# Interface changes in a minibinder against an Aeromonas Rop family protein

The target is a Rop family plasmid primer RNA-binding protein from Aeromonas, or possibly one domain of it. Its binding site is mostly helical, with many acidic side chains, a few basic ones and a small hydrophobic patch. Every structure and effect described here is computed, and none rests on a binding measurement.

Target sequence: MAKKTPEQAIINQSRFLKAELIRLLEKVDAMNNPALDEVADKVQAMHEQADELLADLQAILGNQEEAA

Starting minibinder, 83 residues: SPMEEYARRFLRSLEKLEAKLRAGEVKDPEDRAEYEEWVRVVISQVERRASRIKPGELSDEEKRLIREVLALARRILRMLEAQ

Computed backbone of the complex, before any changes:
Amino acid sequence: MAKKTPEQAIINQSRFLKAELIRLLEKVDAMNNPALDEVADKVQAMHEQADELLADLQAILGNQEEAA
Amino acid sequence: SPMEEYARRFLRSLEKLEAKLRAGEVKDPEDRAEYEEWVRVVISQVERRASRIKPGELSDEEKRLIREVLALARRILRMLEAQ
């Protein structure tokens, strides 16, 4: 079995971070606490950035890995 | 308004996801499952926050935006589940 490339490791780490933000969002929502609404908004904004980051990394590093 | 800005932020994000799905750009099953989880929590958050506001305290524009967010989110769930 081939070792994961550094490019795949970065993409995998980015995917993990995005998924953890979704899990945090689920936990905050489950609290059903209006005092946490602004916290939820912050987590949603972080997830938006993480989603874009993952897409950027996949486009940049996925193409470079493919070309190599 | 804060509620209007909140709804428009989700609309922008959901529209981007819908476009990716229609273009066939989200194929990885793990990525699809994560998007499904996210969309479900968006629906939950929007419904819960909207339910705390008396109907007379929401403008017509805010009501329209909330309905549009929820309709788009549910449409996206159908697209993800139809995979």

The binder engages the site mainly through helix 2, with support from helix 1 and the loop between them. Each variant changes binder residues in the incumbent, the best design so far, and is compared with it.

## 1. W38H/R48Y

W38H/R48Y, both in helix 2, is computed to be strongly unfavorable. In the starting design, W38 rests against target I22 and H47 and hydrogen bonds to target Q44 and H47, while R48 forms a salt bridge with target D29. The variant cannot be placed reliably on the target, so the smaller ring and the lost charge are only possible explanations.

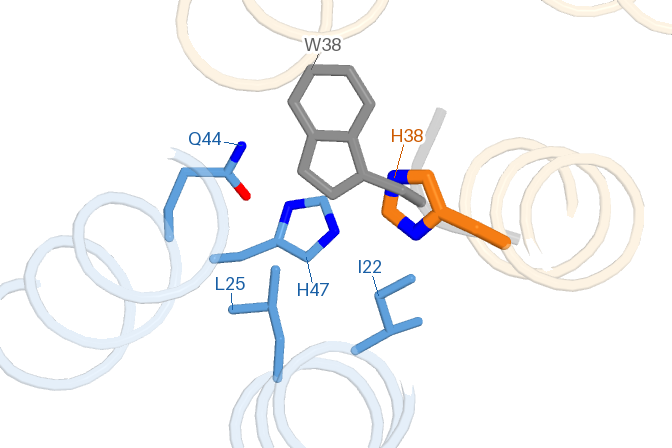
W38H is shown with the old side chain in gray, the new one in orange, and target I22, L25, Q44 and H47 in blue. These views use one predicted model apiece and draw its polar contacts as dashes; some don't hold up in repeat predictions, and the text doesn't count them.

## 2. V42I/R49V

The predicted effect of V42I/R49V, in helix 2, is strongly negative. Position 42 only grazes target Q44 with either side chain. R49, however, forms salt bridges with target D37 and D41 and a hydrogen bond to the D37 backbone. Short, uncharged valine keeps none of these, which probably explains the decline.

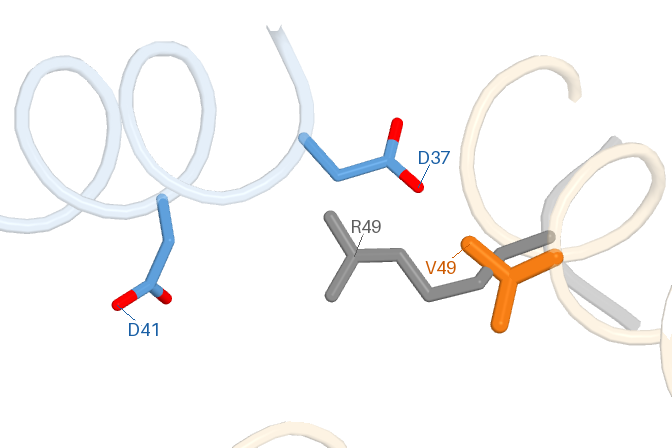
R49V is shown with target D37 and D41.

## 3. R48N/R52F

R48N/R52F replaces two helix 2 arginines and is computed to be highly unfavorable. N48 hydrogen bonds to target D29 but cannot form a salt bridge. F52 lies against target N32, whereas R52 touches target P34 and pairs with target D37. Binder K16 also loses its salt bridge to target E52. Poorer charge complementarity is a likely cause.

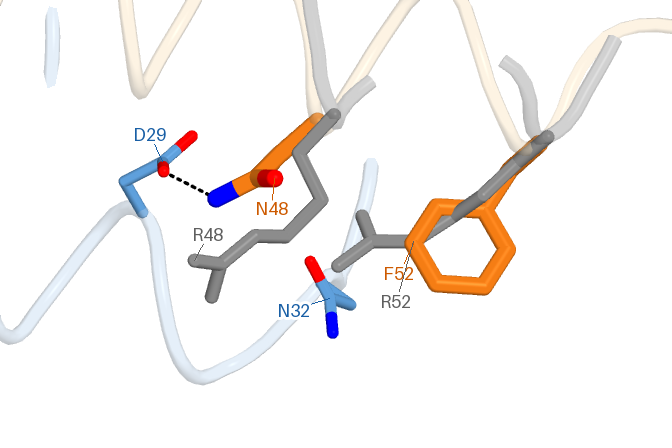
R48N and R52F appear with target D29 and N32, with the old binder laid onto the new pose.

## 4. Y35V/R49Y

For Y35V/R49Y, also in helix 2, the predicted effect is large and negative. Y35 contacts and hydrogen bonds to target D51, while valine finds no lasting partner. Y49 merely brushes target D37, and binder D28 loses its salt bridge to target R15. Bulk at position 49 does not appear to replace charge, although either change could contribute.

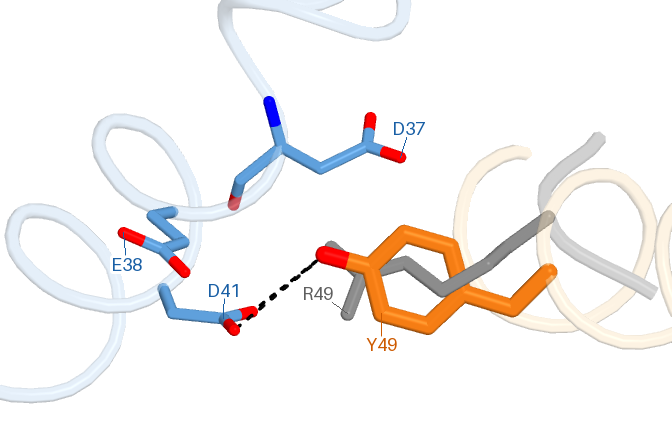
R49Y is drawn beside target D37, E38 and D41.

## 5. Y35F/R52M

Y35F/R52M is computed to be strongly unfavorable, leaving the starting design as the incumbent. Lacking the hydroxyl, F35 loses the hydrogen bond to target D51 and only skims target K18 and D51. M52 retains contact with target P34 but gives up the salt bridge to target D37. Both changes roughly preserve size, which points to the missing polar groups.

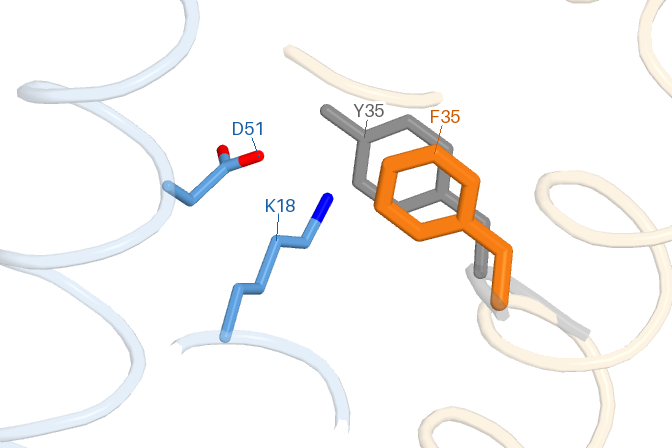
Y35F is shown with target K18 and D51.

## 6. F10N/R48K

The predicted effect of F10N/R48K is positive, and this variant becomes the incumbent. In helix 1, N10 hydrogen bonds to target Q44, against which phenylalanine only packs. K48 keeps the salt bridge to target D29 and hydrogen bonds to its backbone instead of to target N32.

Nearby, binder Y6 gains a hydrogen bond to target Q44 as binder W38 and Q45 lose theirs, and W38 gains contact with target L25. A polar partner may suit the glutamine better, but neither change can be credited alone.

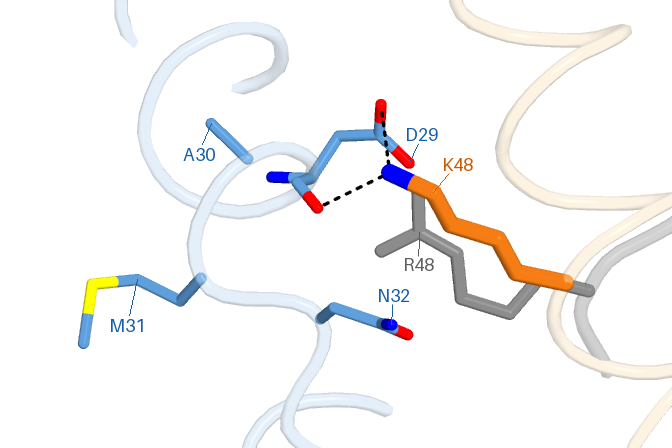
R48K is shown with target D29, A30, M31 and N32.

## 7. Y6Q/E37K

Y6Q/E37K is computed to be neutral and is not retained. In helix 1, Q6 gives up the tyrosine's hydrogen bond and packing with target Q44. In helix 2, K37 removes a negative charge near target E26 but hardly reaches that residue. The loss and the relief may cancel, or both may be minor.

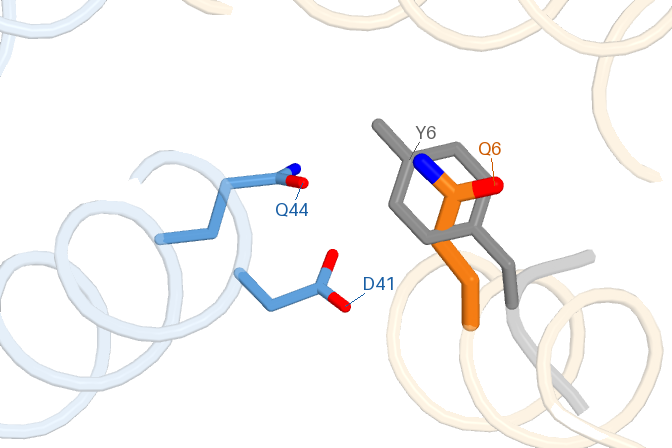
Y6Q appears beside target D41 and Q44.

## 8. R9M/K48E

R9M/K48E has a strongly negative predicted effect. In the incumbent, R9 of helix 1 makes only marginal contact with target Q44, whereas K48 pairs with target D29. No reliable bound arrangement emerges for the variant. Repulsion between the new glutamate and that aspartate is plausible, but there are no contacts to confirm it.

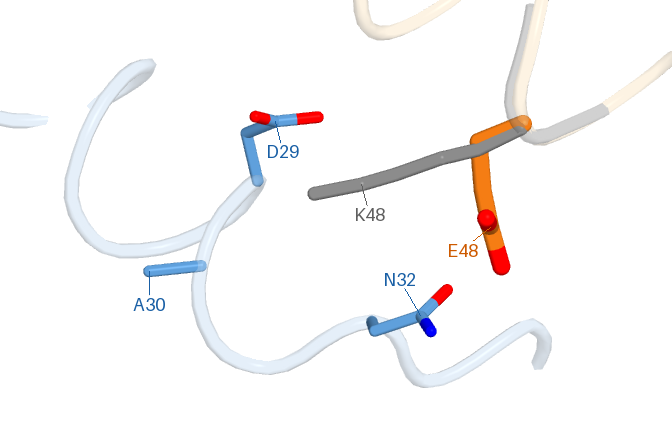
K48E appears with target D29, A30 and N32, with the variant laid onto the earlier design's pose.

## 9. D28H/E34D

D28H/E34D is computed to be favorable, and both changes join F10N/R48K in the incumbent. In the loop, H28 lies against target R15, replacing a salt bridge. In helix 2, the shorter D34 trades packing on target A19 for faint contact with target R15, A19 and I22. Binder D31 gains a hydrogen bond to target Q58, while binder K16 loses a salt bridge to target E48. These contacts do not clearly explain the gain.

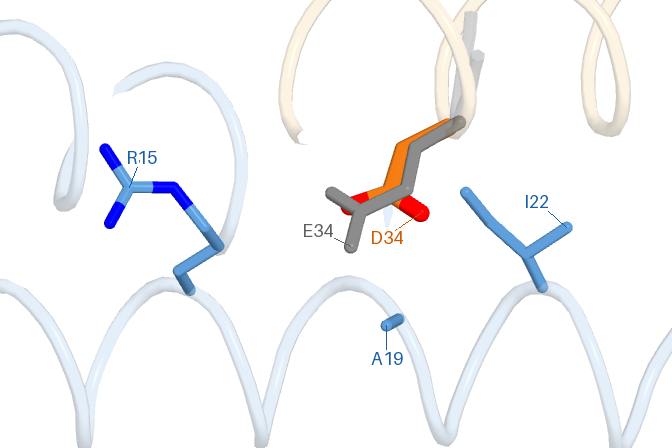
E34D is drawn with target R15, A19 and I22.

## 10. V41I/Q45M

The predicted effect of V41I/Q45M, in helix 2, is negligible, so the incumbent stays. Like valine, I41 contacts target L25 and E26, but it reaches target I22 instead of D29. M45 loses the glutamine's hydrogen bond to target D29 and rests against target L25, D29 and Q44. The added hydrophobic contact brings no evident net benefit.

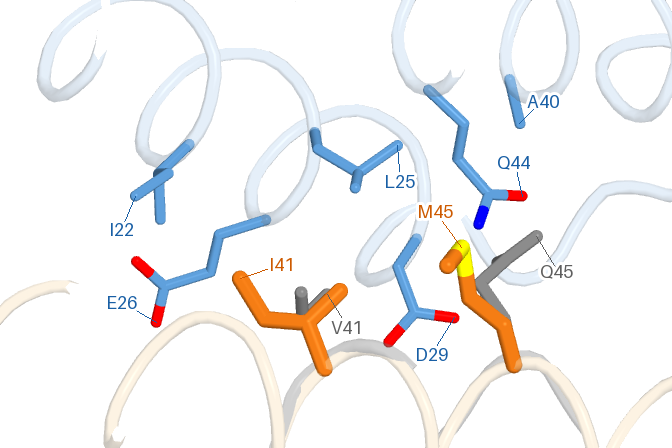
V41I and Q45M are shown with target I22, L25, E26, D29, A40 and Q44.

## 11. R9E/V41I

R9E/V41I is computed to be neutral and is set aside. In the current incumbent, R9 pairs with target E48, touches target A45 and hydrogen bonds to the backbone of target D41. E9 instead places a like charge near target E48, while I41 keeps the valine's partners. Binder K16 regains its salt bridge to target E48, which may cushion the charge reversal.

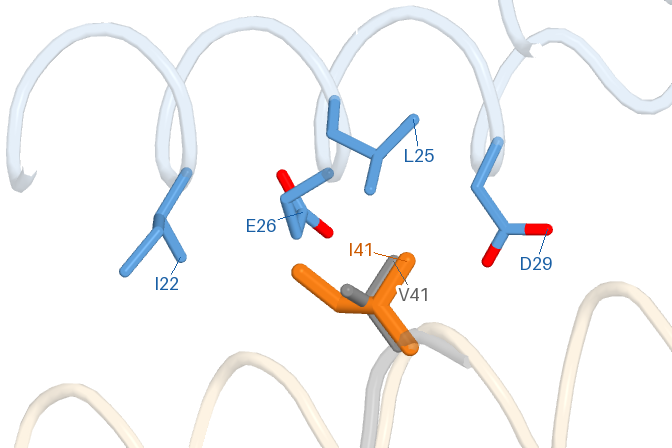
V41I appears with target I22, L25, E26 and D29.

## 12. K20R/D34Q

K20R/D34Q has essentially no predicted effect, and the incumbent stands. In helix 1, R20 loses the lysine's salt bridge to target D51 despite keeping its charge. The longer Q34 hydrogen bonds to the backbone of target R15 and contacts target A19 and I22, possibly offsetting that loss.

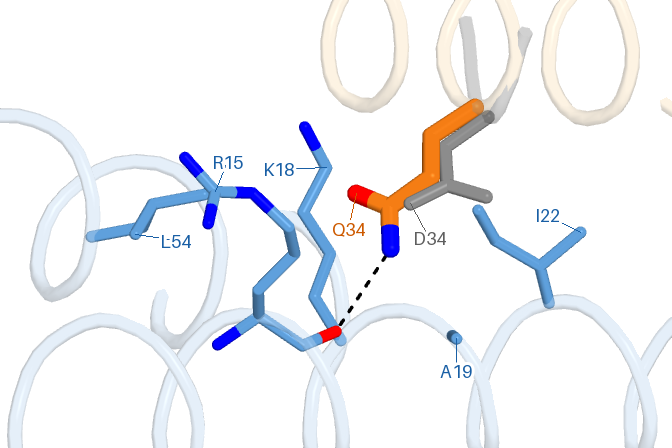
D34Q is shown with target R15, K18, A19, I22 and L54.

## 13. Y6D/R9N

Y6D/R9N, both in helix 1, is computed to be neutral and is not carried forward. D6 loses the tyrosine's hold on target Q44 and sits near the like charge of target D41, while N9 has no persistent contact. Binder R12 now pairs with target E48, and binder W38 replaces N10 in hydrogen bonding to target Q44. Other residues thus seem able to cover for this stretch.

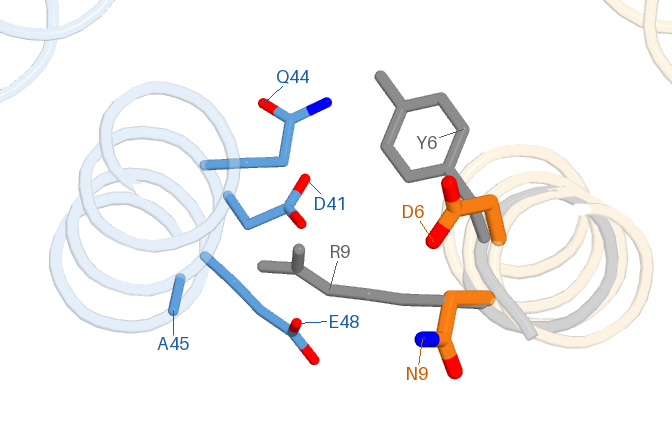
Y6D and R9N are drawn with target D41, Q44, A45 and E48.

## 14. H28E/V41N

For H28E/V41N, the predicted effect is negative. E28 scarcely reaches target R15, despite their opposite charges. N41 still contacts target L25 and E26 and adds a hydrogen bond to the backbone of target I22. Removing water from an amide beside this hydrophobic patch may cost more than the bond returns, though the weakened loop contact could also matter.

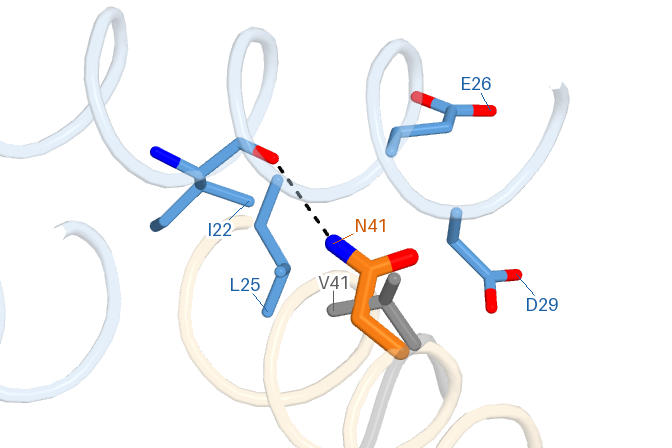
V41N is shown with target I22, L25, E26 and D29.

## 15. E30M/K48P

E30M/K48P, in helix 2, is computed to be unfavorable. M30 lies against target R15 as the glutamate does, but P48 loses the lysine's contacts with target D29 and N32. Binder Y6 also disengages from target Q44. Proline removes the charge and tends to distort helices, making it the likelier cause.

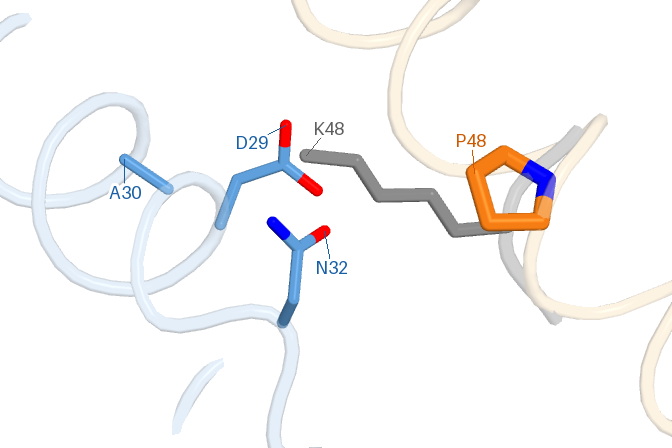
K48P appears beside target D29, A30 and N32.

## 16. Y35F/R49E

The predicted effect of Y35F/R49E is strongly negative. F35 packs against target K18 and D51 but lacks the tyrosine's hydrogen bond. E49 puts a carboxylate beside target D37 and D41, replacing salt bridges with probable repulsion. New polar contacts from binder D34 to target K18 and H47 evidently do not compensate.

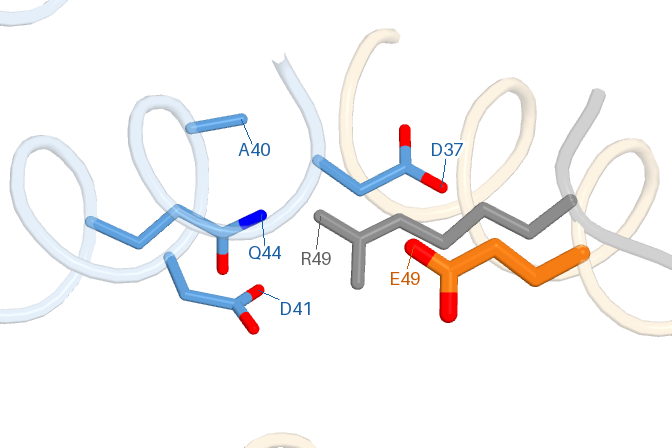
R49E is shown with target D37, A40, D41 and Q44.

## Final design

The best design carries F10N/D28H/E34D/R48K, from variants 6 and 9. It is computed to be far more favorable than the start, and its interface is predicted with confidence.

Final sequence: SPMEEYARRNLRSLEKLEAKLRAGEVKHPEDRADYEEWVRVVISQVEKRASRIKPGELSDEEKRLIREVLALARRILRMLEAQ

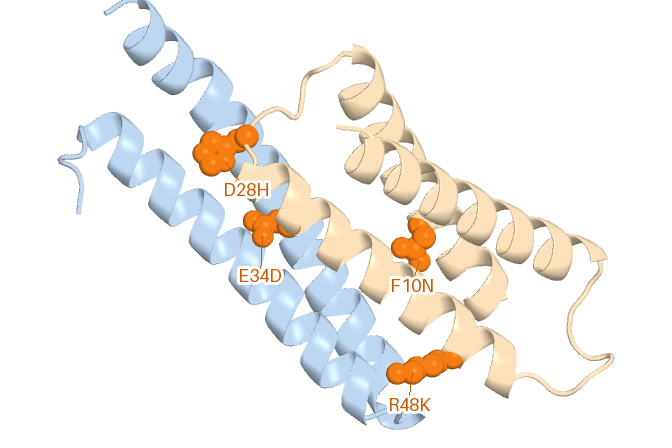
The final complex shows the target in pale blue and the binder in pale orange, with side chains that differ from the start as orange spheres.

## What the target wants from a binder

The predictions favor a helix that presents positive charges to the target's acidic stretch: lysine or arginine at binder position 48 for target D29, R49 for target D37 and D41, and R52 for target D37. Every variant that removes one of these charges fares worse, although each also carries a second change.

Along the same helix, the favored design sets W38 against target I22 and H47 and offers the Y35 hydroxyl to target D51. Both are changed only alongside an arginine, so their separate importance is uncertain. Valine or isoleucine suits position 41, over target L25. The predictions also favor N10 together with K48, and H28 together with D34, while binder positions 6, 9, 20, 37 and 45 tolerate some substitution.

The changes to avoid, by these predictions, are neutral or acidic residues at positions 48, 49 and 52, including proline at 48. More tentatively, the same applies to shrinking W38, removing the Y35 hydroxyl or making position 41 polar.